# Fitting a minibinder to a DUF2019 domain

The surface in play is a largely helical patch on a DUF2019 domain-containing protein from Eubacteriales, with aromatic and methionine side chains bordered by charged ones. A 69-residue minibinder covers it, mainly with its first two helices. Nothing here comes from an experiment: a model supplies every structure and every effect on binding.

Target: MDGIQQIIQDFIEASIKQEEATLAGKHKVMNKRYSEIKDLTAKLRELGDNSLEVLIPLLSHENSYVRYNASFAIIPINPEKAKEVIKEISQQKSSIGFTAMMVLRELENGNLKLMHKFDIFG

Starting binder: MEFSEEDEELIEEALEFFRDENKSREERRRILRNAFGILAADIGIPPGRLEVMDRVVEVVIEELEELDE

A model of the two together, with the target as the first chain:
Amino acid sequence: MDGIQQIIQDFIEASIKQEEATLAGKHKVMNKRYSEIKDLTAKLRELGDNSLEVLIPLLSHENSYVRYNASFAIIPINPEKAKEVIKEISQQKSSIGFTAMMVLRELENGNLKLMHKFDIFG
Amino acid sequence: MEFSEEDEELIEEALEFFRDENKSREERRRILRNAFGILAADIGIPPGRLEVMDRVVEVVIEELEELDE
């Protein structure tokens, strides 16, 4: 299995485990999965700016945490598509739906310039 | 006035989100704090903003309890 395909599989798995931990109230596990997702995104960025495009098919994944994490990760390369997906998630009456609503408001309220310069890895 | 217009709109949307949900006080607080935690980590919110968000959480919780009565 090539390294990019392994990163995509790990990204999906971490997002699903993030959901499970969030629903179970397991904050330590939530934080670990969240850090793992950021590490995987950083690995893709190290391969080149175009490599974040491999996450675009995940914007149609059945799991909303997968869609959220993928949409946020691609903001540097396609902010309009990212916001579209985040808005769709925000319409759900769920924990991730509320999170998406909060994130969307910050992106629309003038943090776009900060996101333009924001390094997802840090 | 202690809250900006944006923060007051956020309070109203959170009230609408929880209004027709049967969720405990603790679950409501957890959902709100998880959202703010992700927001802080993903967007990089200024430190003072997080303190305002904690106040937003408590205002929302208190107003929901008033509506439930």
């Amino acid at each position: 299995m090539d390294g990019i395909q392994q990163i995509i599989q790990d990204f999906i798995e971490a997002s699903i485990k993030q959901e499970e931990a969030t629903l179970a109230g397991k904050h330590k596990v939530m934080n670990k999965r969240y850090s793992e997702i950021k590490d995987l995104t950083a690995k893709l960025r190290e391969l080149g700016d175009n490599s974040l495009e491999v996450l675009i098919p995940l914007l149609s994944h059945e799991n909303s945490y997968v869609r959220y994490n993928a949409s946020f990760a691609i903001i540097p390369i396609n902010p309009e598509k990212a916001k579209e997906v985040i808005k769709e998630i925000s319409q759900q009456k769920s924990s991730i739906g509320f999170t998406a609503m909060m994130v969307l408001r910050e992106l629309e309220n003038g943090n776009l310039k900060l996101m333009h310069k924001f390094d997802i890895f840090g | 006035m202690e809250f900006s217009e944006e923060d007051e709109e956020l309070i109203e949307e959170a009230l609408e989100f929880f209004r027709d949900e049967n969720k405990s006080r603790e679950e409501r607080r957890r959902i709100l704090r998880n959202a703010f935690g992700i927001l802080a980590a993903d967007i990089g919110i200024p430190p003072g903003r997080l303190e305002v968000m904690d106040r937003v959480v408590e205002v929302v919780i208190e107003e929901l309890e008033e509506l439930d009565e």

Each trial changes the working design, the best so far, and is judged against it. Changes come in pairs, so separating their effects takes inference.

## The middle of helix 2

Q: What happens to the starting binder with E6K/A35E?

A: The pair is predicted to be harmful, leaving no reliable binding pose. Binder Glu6 only grazed the target, whereas Ala35 nestled against target Phe98 and Thr99. Glutamate may be too large, and costly to bury, in that spot.

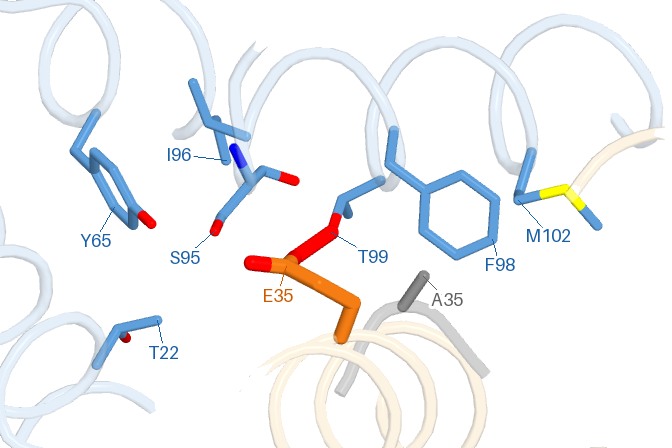
A35E beside target Phe98, Thr99 and Met102, with the old side chain gray, the new one orange and target residues blue. Dashes in these pictures mark polar contacts in a single prediction; a bond that most other predictions lack is treated as absent in the text.

Q: And with E9Y/A35M?

A: Harm is predicted again, and the model cannot place the binder confidently. Methionine is uncharged, so crowding at binder position 35 could explain both trials. However, tyrosine also removes binder Glu9's salt bridge to target Arg105.

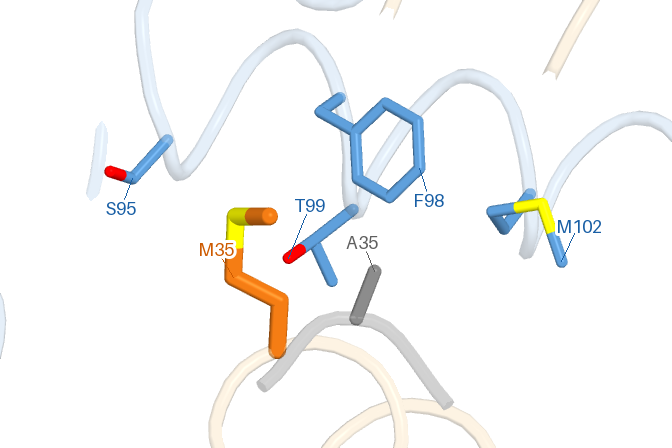
A35M with target Ser95, Phe98, Thr99 and Met102.

Q: How does L32K/D42A fare?

A: It is predicted to be harmful, with no dependable pose. Binder Leu32 lay against target Phe98, while Asp42 hydrogen-bonded to target Tyr34 and Tyr68 and formed a salt bridge with Lys38. Lysine brings charge to a greasy contact, and alanine cannot make those side-chain bonds; either could matter.

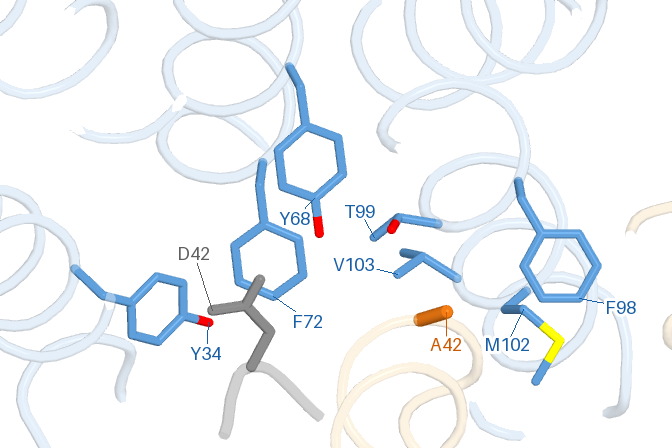
D42A, laid onto the earlier design's pose, near target Tyr34, Tyr68 and Phe72.

Q: What about A35G/A41Q?

A: This pair is predicted to be helpful and enters the working design. Binder Gly35 trades alanine's packing for a backbone hydrogen bond to target Thr99, consistent with a site that has little room. Binder Gln41 keeps alanine's contact with target Tyr34 and reaches far enough to hydrogen-bond with Asn31.

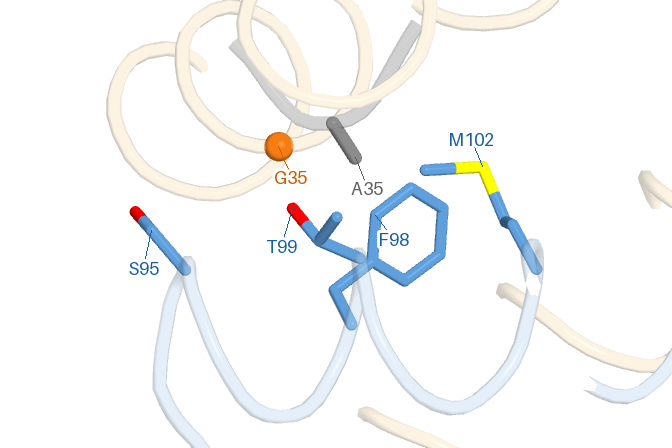
A35G against target Phe98 and Thr99.

## Around target Phe98 and Arg105

Q: What follows from F36Y/D68E?

A: The changes are predicted to be harmful. Binder Phe36 rested on target Phe98 and Met102, but tyrosine merely brushes Phe98. Binder position 68 makes no lasting target contact either way, so the added hydroxyl is the likelier cause.

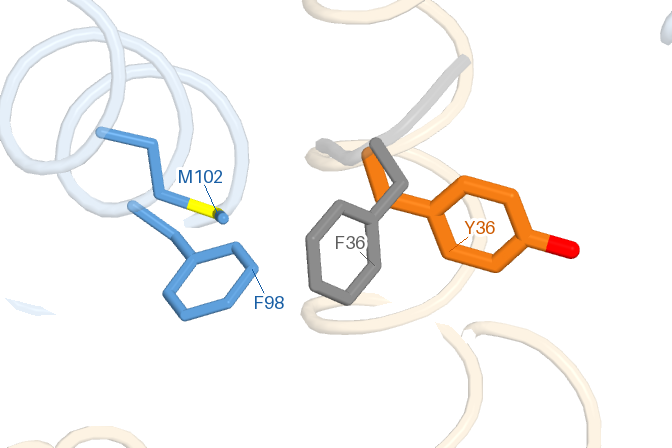
F36Y with target Phe98 and Met102.

Q: How does E13D/K23M compare?

A: It is predicted to be helpful, and both changes stay. The shorter binder Asp13 retains the salt bridge to target Arg105, though it loses Met101 here. In the binder's loop, Met23 settles against target Lys93, which lysine hardly reached, perhaps because two positive charges no longer meet.

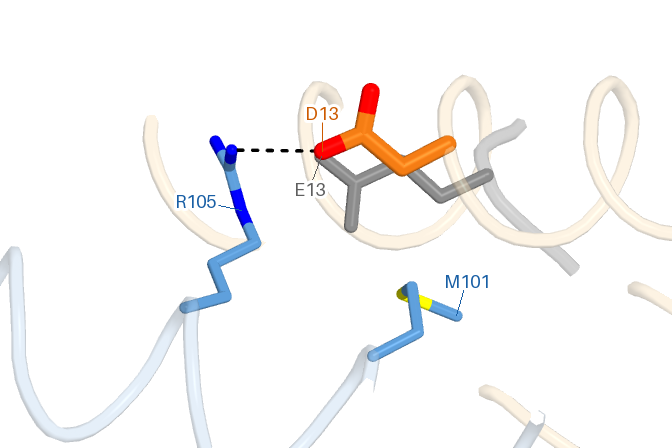
E13D beside target Met101 and Arg105.

Q: Where does F17Y/L39Q lead?

A: To a predicted harmful result. Binder Tyr17 sits much as phenylalanine did, adding hydrogen bonds to the backbone of target Gln92 and Phe98. Binder Gln39 abandons leucine's packing on target Thr99 and Met102 for Gln18 and Tyr34. That lost hydrophobic contact may outweigh the new bonds.

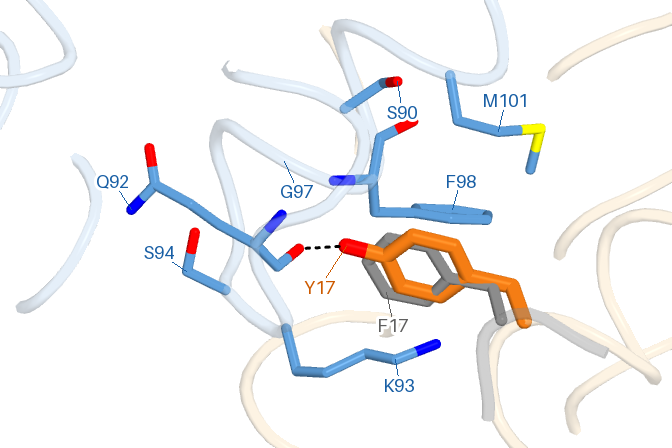
F17Y among target Gln92, Lys93, Gly97, Phe98 and Met101.

## Helix 2 near target Asn31, and helix 1 alongside

Q: What does I38L/Q41E do?

A: The combination is predicted to be harmful. Binder Leu38 keeps isoleucine's partners and adds target Gln18 and Met30. Binder Glu41 bonds to target Asn31 but loses glutamine's hold on Tyr34 and the Met30 backbone. Unlike glutamine, a charged glutamate side chain cannot donate a hydrogen bond, which may contribute.

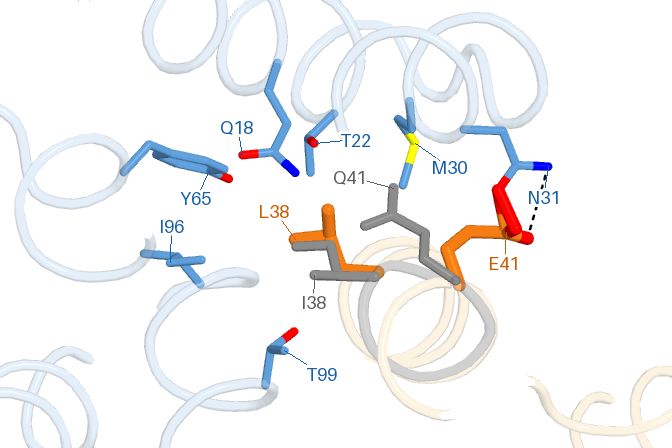
I38L/Q41E with target Gln18, Thr22, Met30, Asn31 and Ile96.

Q: What is the effect of A14G/V60A?

A: It is predicted to be very harmful. Binder Ala14 touched target Phe98; glycine loses that contact, just skims Met101 and tends to loosen a helix. Binder position 60 has no stable target contact, but shrinking it could weaken the binder's own fold.

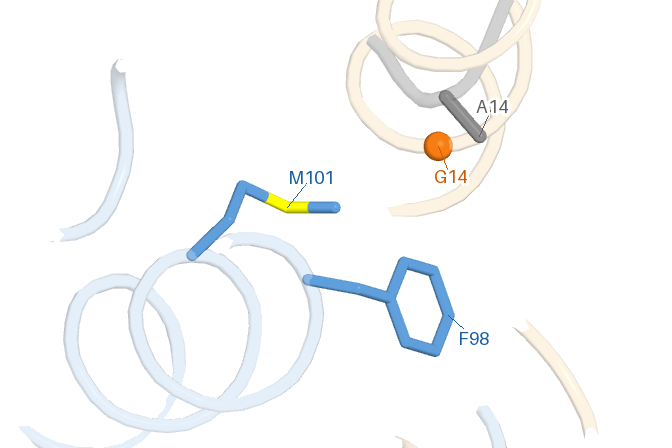
A14G near target Phe98 and Met101.

Q: And F18L/G37K?

A: This pair is predicted to be very helpful and is carried forward. Binder Gly37 scarcely reached target His27 and Met30; lysine lies along both and hydrogen-bonds to Asn31. Binder Leu18 gives up phenylalanine's contact with target Phe98. The visible gain is at lysine, although neither change is tested alone.

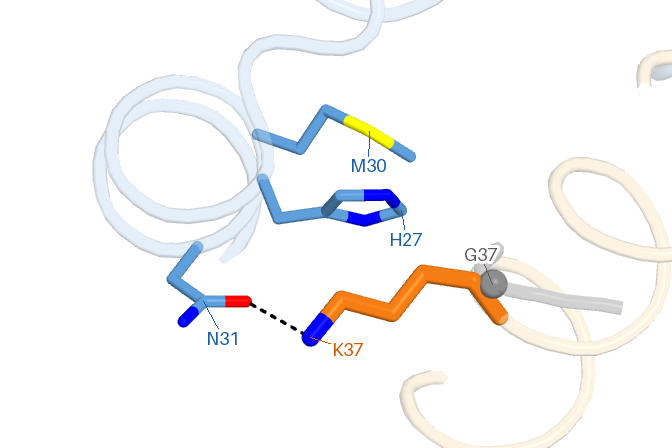
G37K with target His27, Met30 and Asn31.

Q: What comes of F17L/I38V?

A: The model predicts that it is harmful. Binder Leu17 still meets target Lys93 and Phe98 and picks up Gln91, but loses the ring's contacts with Gly97 and Met101. Binder Val38 keeps target Thr99 and loses Ile96. Both smaller side chains seem to underfill their sites.

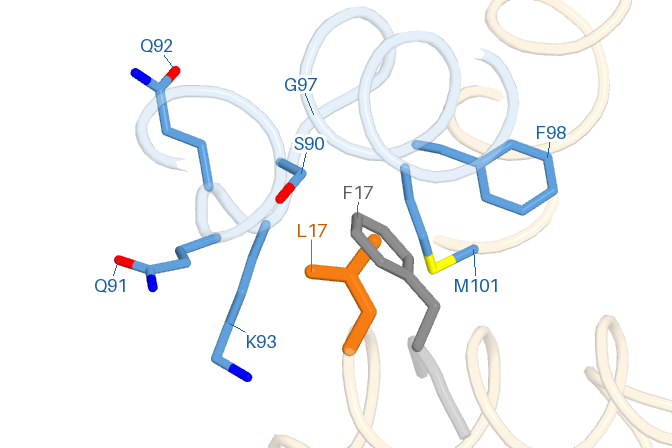
F17L among target Gln91, Lys93, Gly97, Phe98 and Met101.

## The stretch over target Tyr34

Q: How does the design respond to L32S/Q41M?

A: These changes are predicted to be harmful. Binder Ser32 still touches target Phe98, but offers less hydrophobic surface than leucine, and binder Phe36 loses that same ring. Binder Met41 lies against target Met30, Asn31 and Tyr34 without glutamine's hydrogen bond to Asn31.

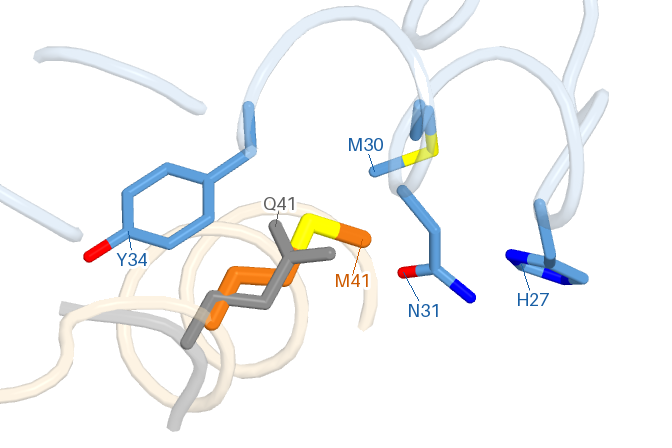
Q41M beside target Met30, Asn31 and Tyr34.

Q: What about Q41M/D42Y?

A: This pairing is predicted to be harmless, with no clear gain, so the working design stands. Binder Met41 behaves as before. Binder Tyr42 exchanges aspartate's hydrogen bonds with target Tyr68 and Lys117 for bonds to Gln18 and Asn69, and nestles among Tyr34, Tyr68, Phe72 and Phe121. Either methionine costs little or tyrosine compensates.

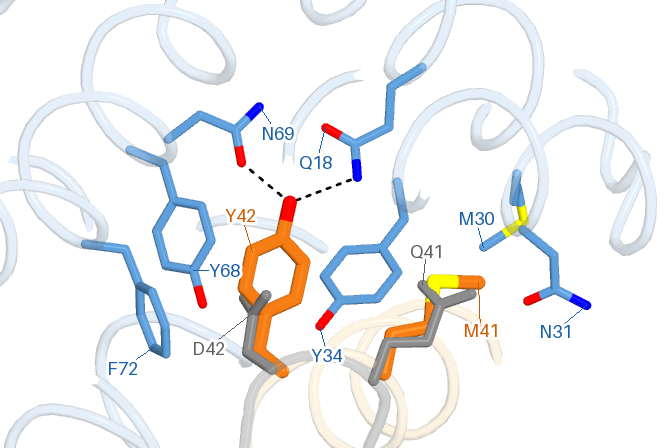
Q41M/D42Y with target Gln18, Asn31, Tyr34, Tyr68, Asn69 and Phe72.

## From target Lys93 to Leu114

Q: How does F17Y/I43L turn out?

A: It is predicted to be harmless but no improvement, and is not kept. Binder Tyr17 preserves the ring's packing and adds hydrogen bonds to the target backbone. Binder Leu43 leaves target Phe72 and Leu114 for Glu106. Since tyrosine is tolerated here, L39Q becomes the likelier source of the earlier F17Y/L39Q setback.

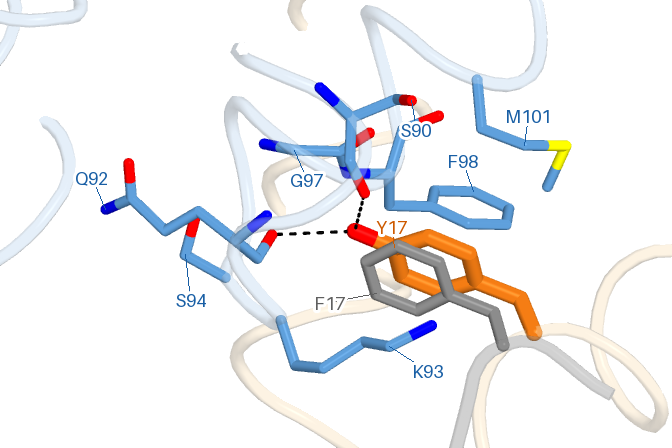
F17Y near target Ser90, Gln92, Lys93, Gly97 and Phe98.

Q: What happens with I31Q/P46Y?

A: The prediction is very harmful, and no convincing pose remains. Binder Ile31 sat against target Ser94 with a backbone hydrogen bond to Ser95, while binder Pro46 hardly met the target. Glutamine may spoil that fit, or losing proline may reshape the loop; the contacts cannot say which.

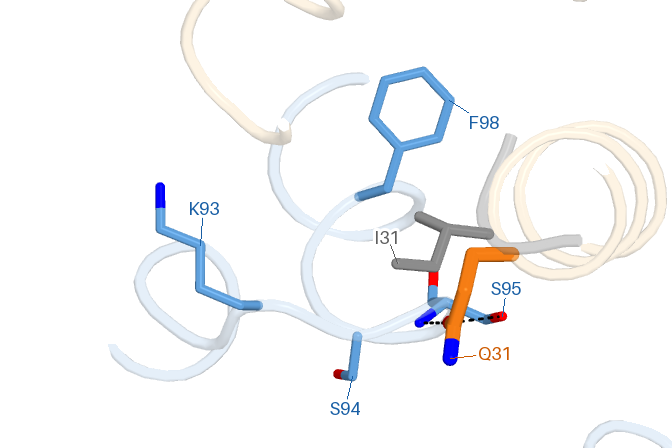
I31Q with target Lys93, Ser94, Ser95 and Phe98.

Q: And with I38V/Q41R?

A: Together they are predicted to be very harmful. Binder Val38 again loses target Ile96, and binder Arg41 keeps target Tyr34 but drops the hydrogen bond to Asn31. Farther off, binder Glu9's salt bridge to target Arg105 disappears, suggesting that the whole binder shifts.

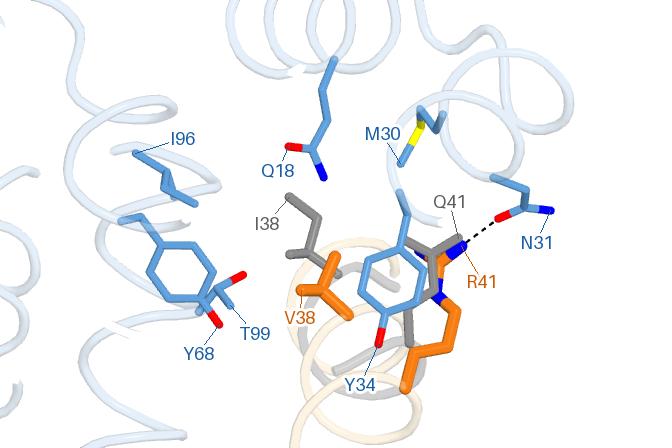
I38V/Q41R with target Asn31, Tyr34, Ile96 and Thr99.

Q: What does L39F/I43M do?

A: It is predicted to be helpful and joins the working design. Binder Phe39 extends leucine's contact with target Met102 to Val103 and Glu106. Binder Met43 keeps target Leu114 and swaps Phe72 for Glu106. A broad ring and a flexible hydrophobic chain plausibly cover this patch better.

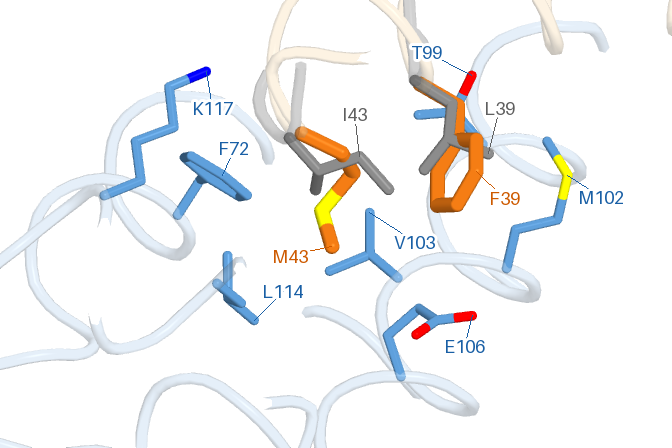
L39F/I43M with target Phe72, Met102, Val103, Glu106 and Leu114.

## The whole interface

The best design carries E13D/F18L/K23M/A35G/G37K/L39F/A41Q/I43M. Its pose is modelled with confidence, and it is predicted to be far better than the start.

Final binder: MEFSEEDEELIEDALEFLRDENMSREERRRILRNGFKIFAQDMGIPPGRLEVMDRVVEVVIEELEELDE

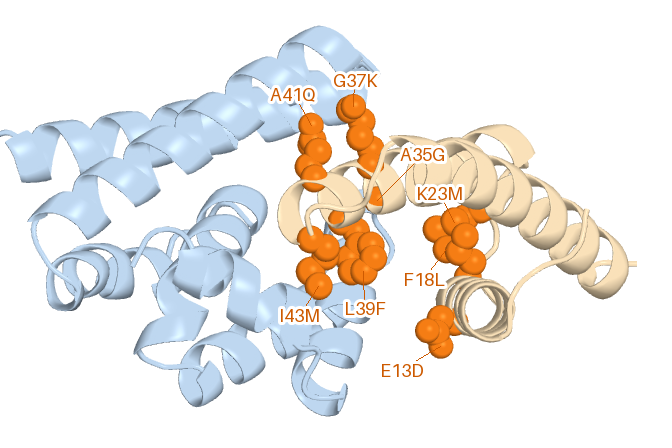
The final complex, with the target pale blue, the binder pale orange and side chains that differ from the start as orange spheres.

What does this target want? Allowing for the paired changes, the predictions favor hydrophobic cover around target Phe98 and Met102: binder Ala14, an aromatic ring at 17, Leu32, Phe36 and Phe39. At binder position 35 they favor glycine, whose backbone can approach target Thr99. Binder Ile31 and Ile38 fit along the target's Ser94 to Thr99 stretch.

Around that center, they favor acids at binder positions 9 and 13 facing target Arg105, and methionines at 23 and 43 against target Lys93 and Leu114. Binder Lys37 and Gln41 supply long side chains that bond to target Asn31, and binder position 42 suits a hydrogen-bonding residue, aspartate or possibly tyrosine, near target Tyr68.

On the binder, the predictions argue against bulk at 35, glycine at 14, valine at 38, charge at 41, and more polar replacements at 31, 32, 36 and 39.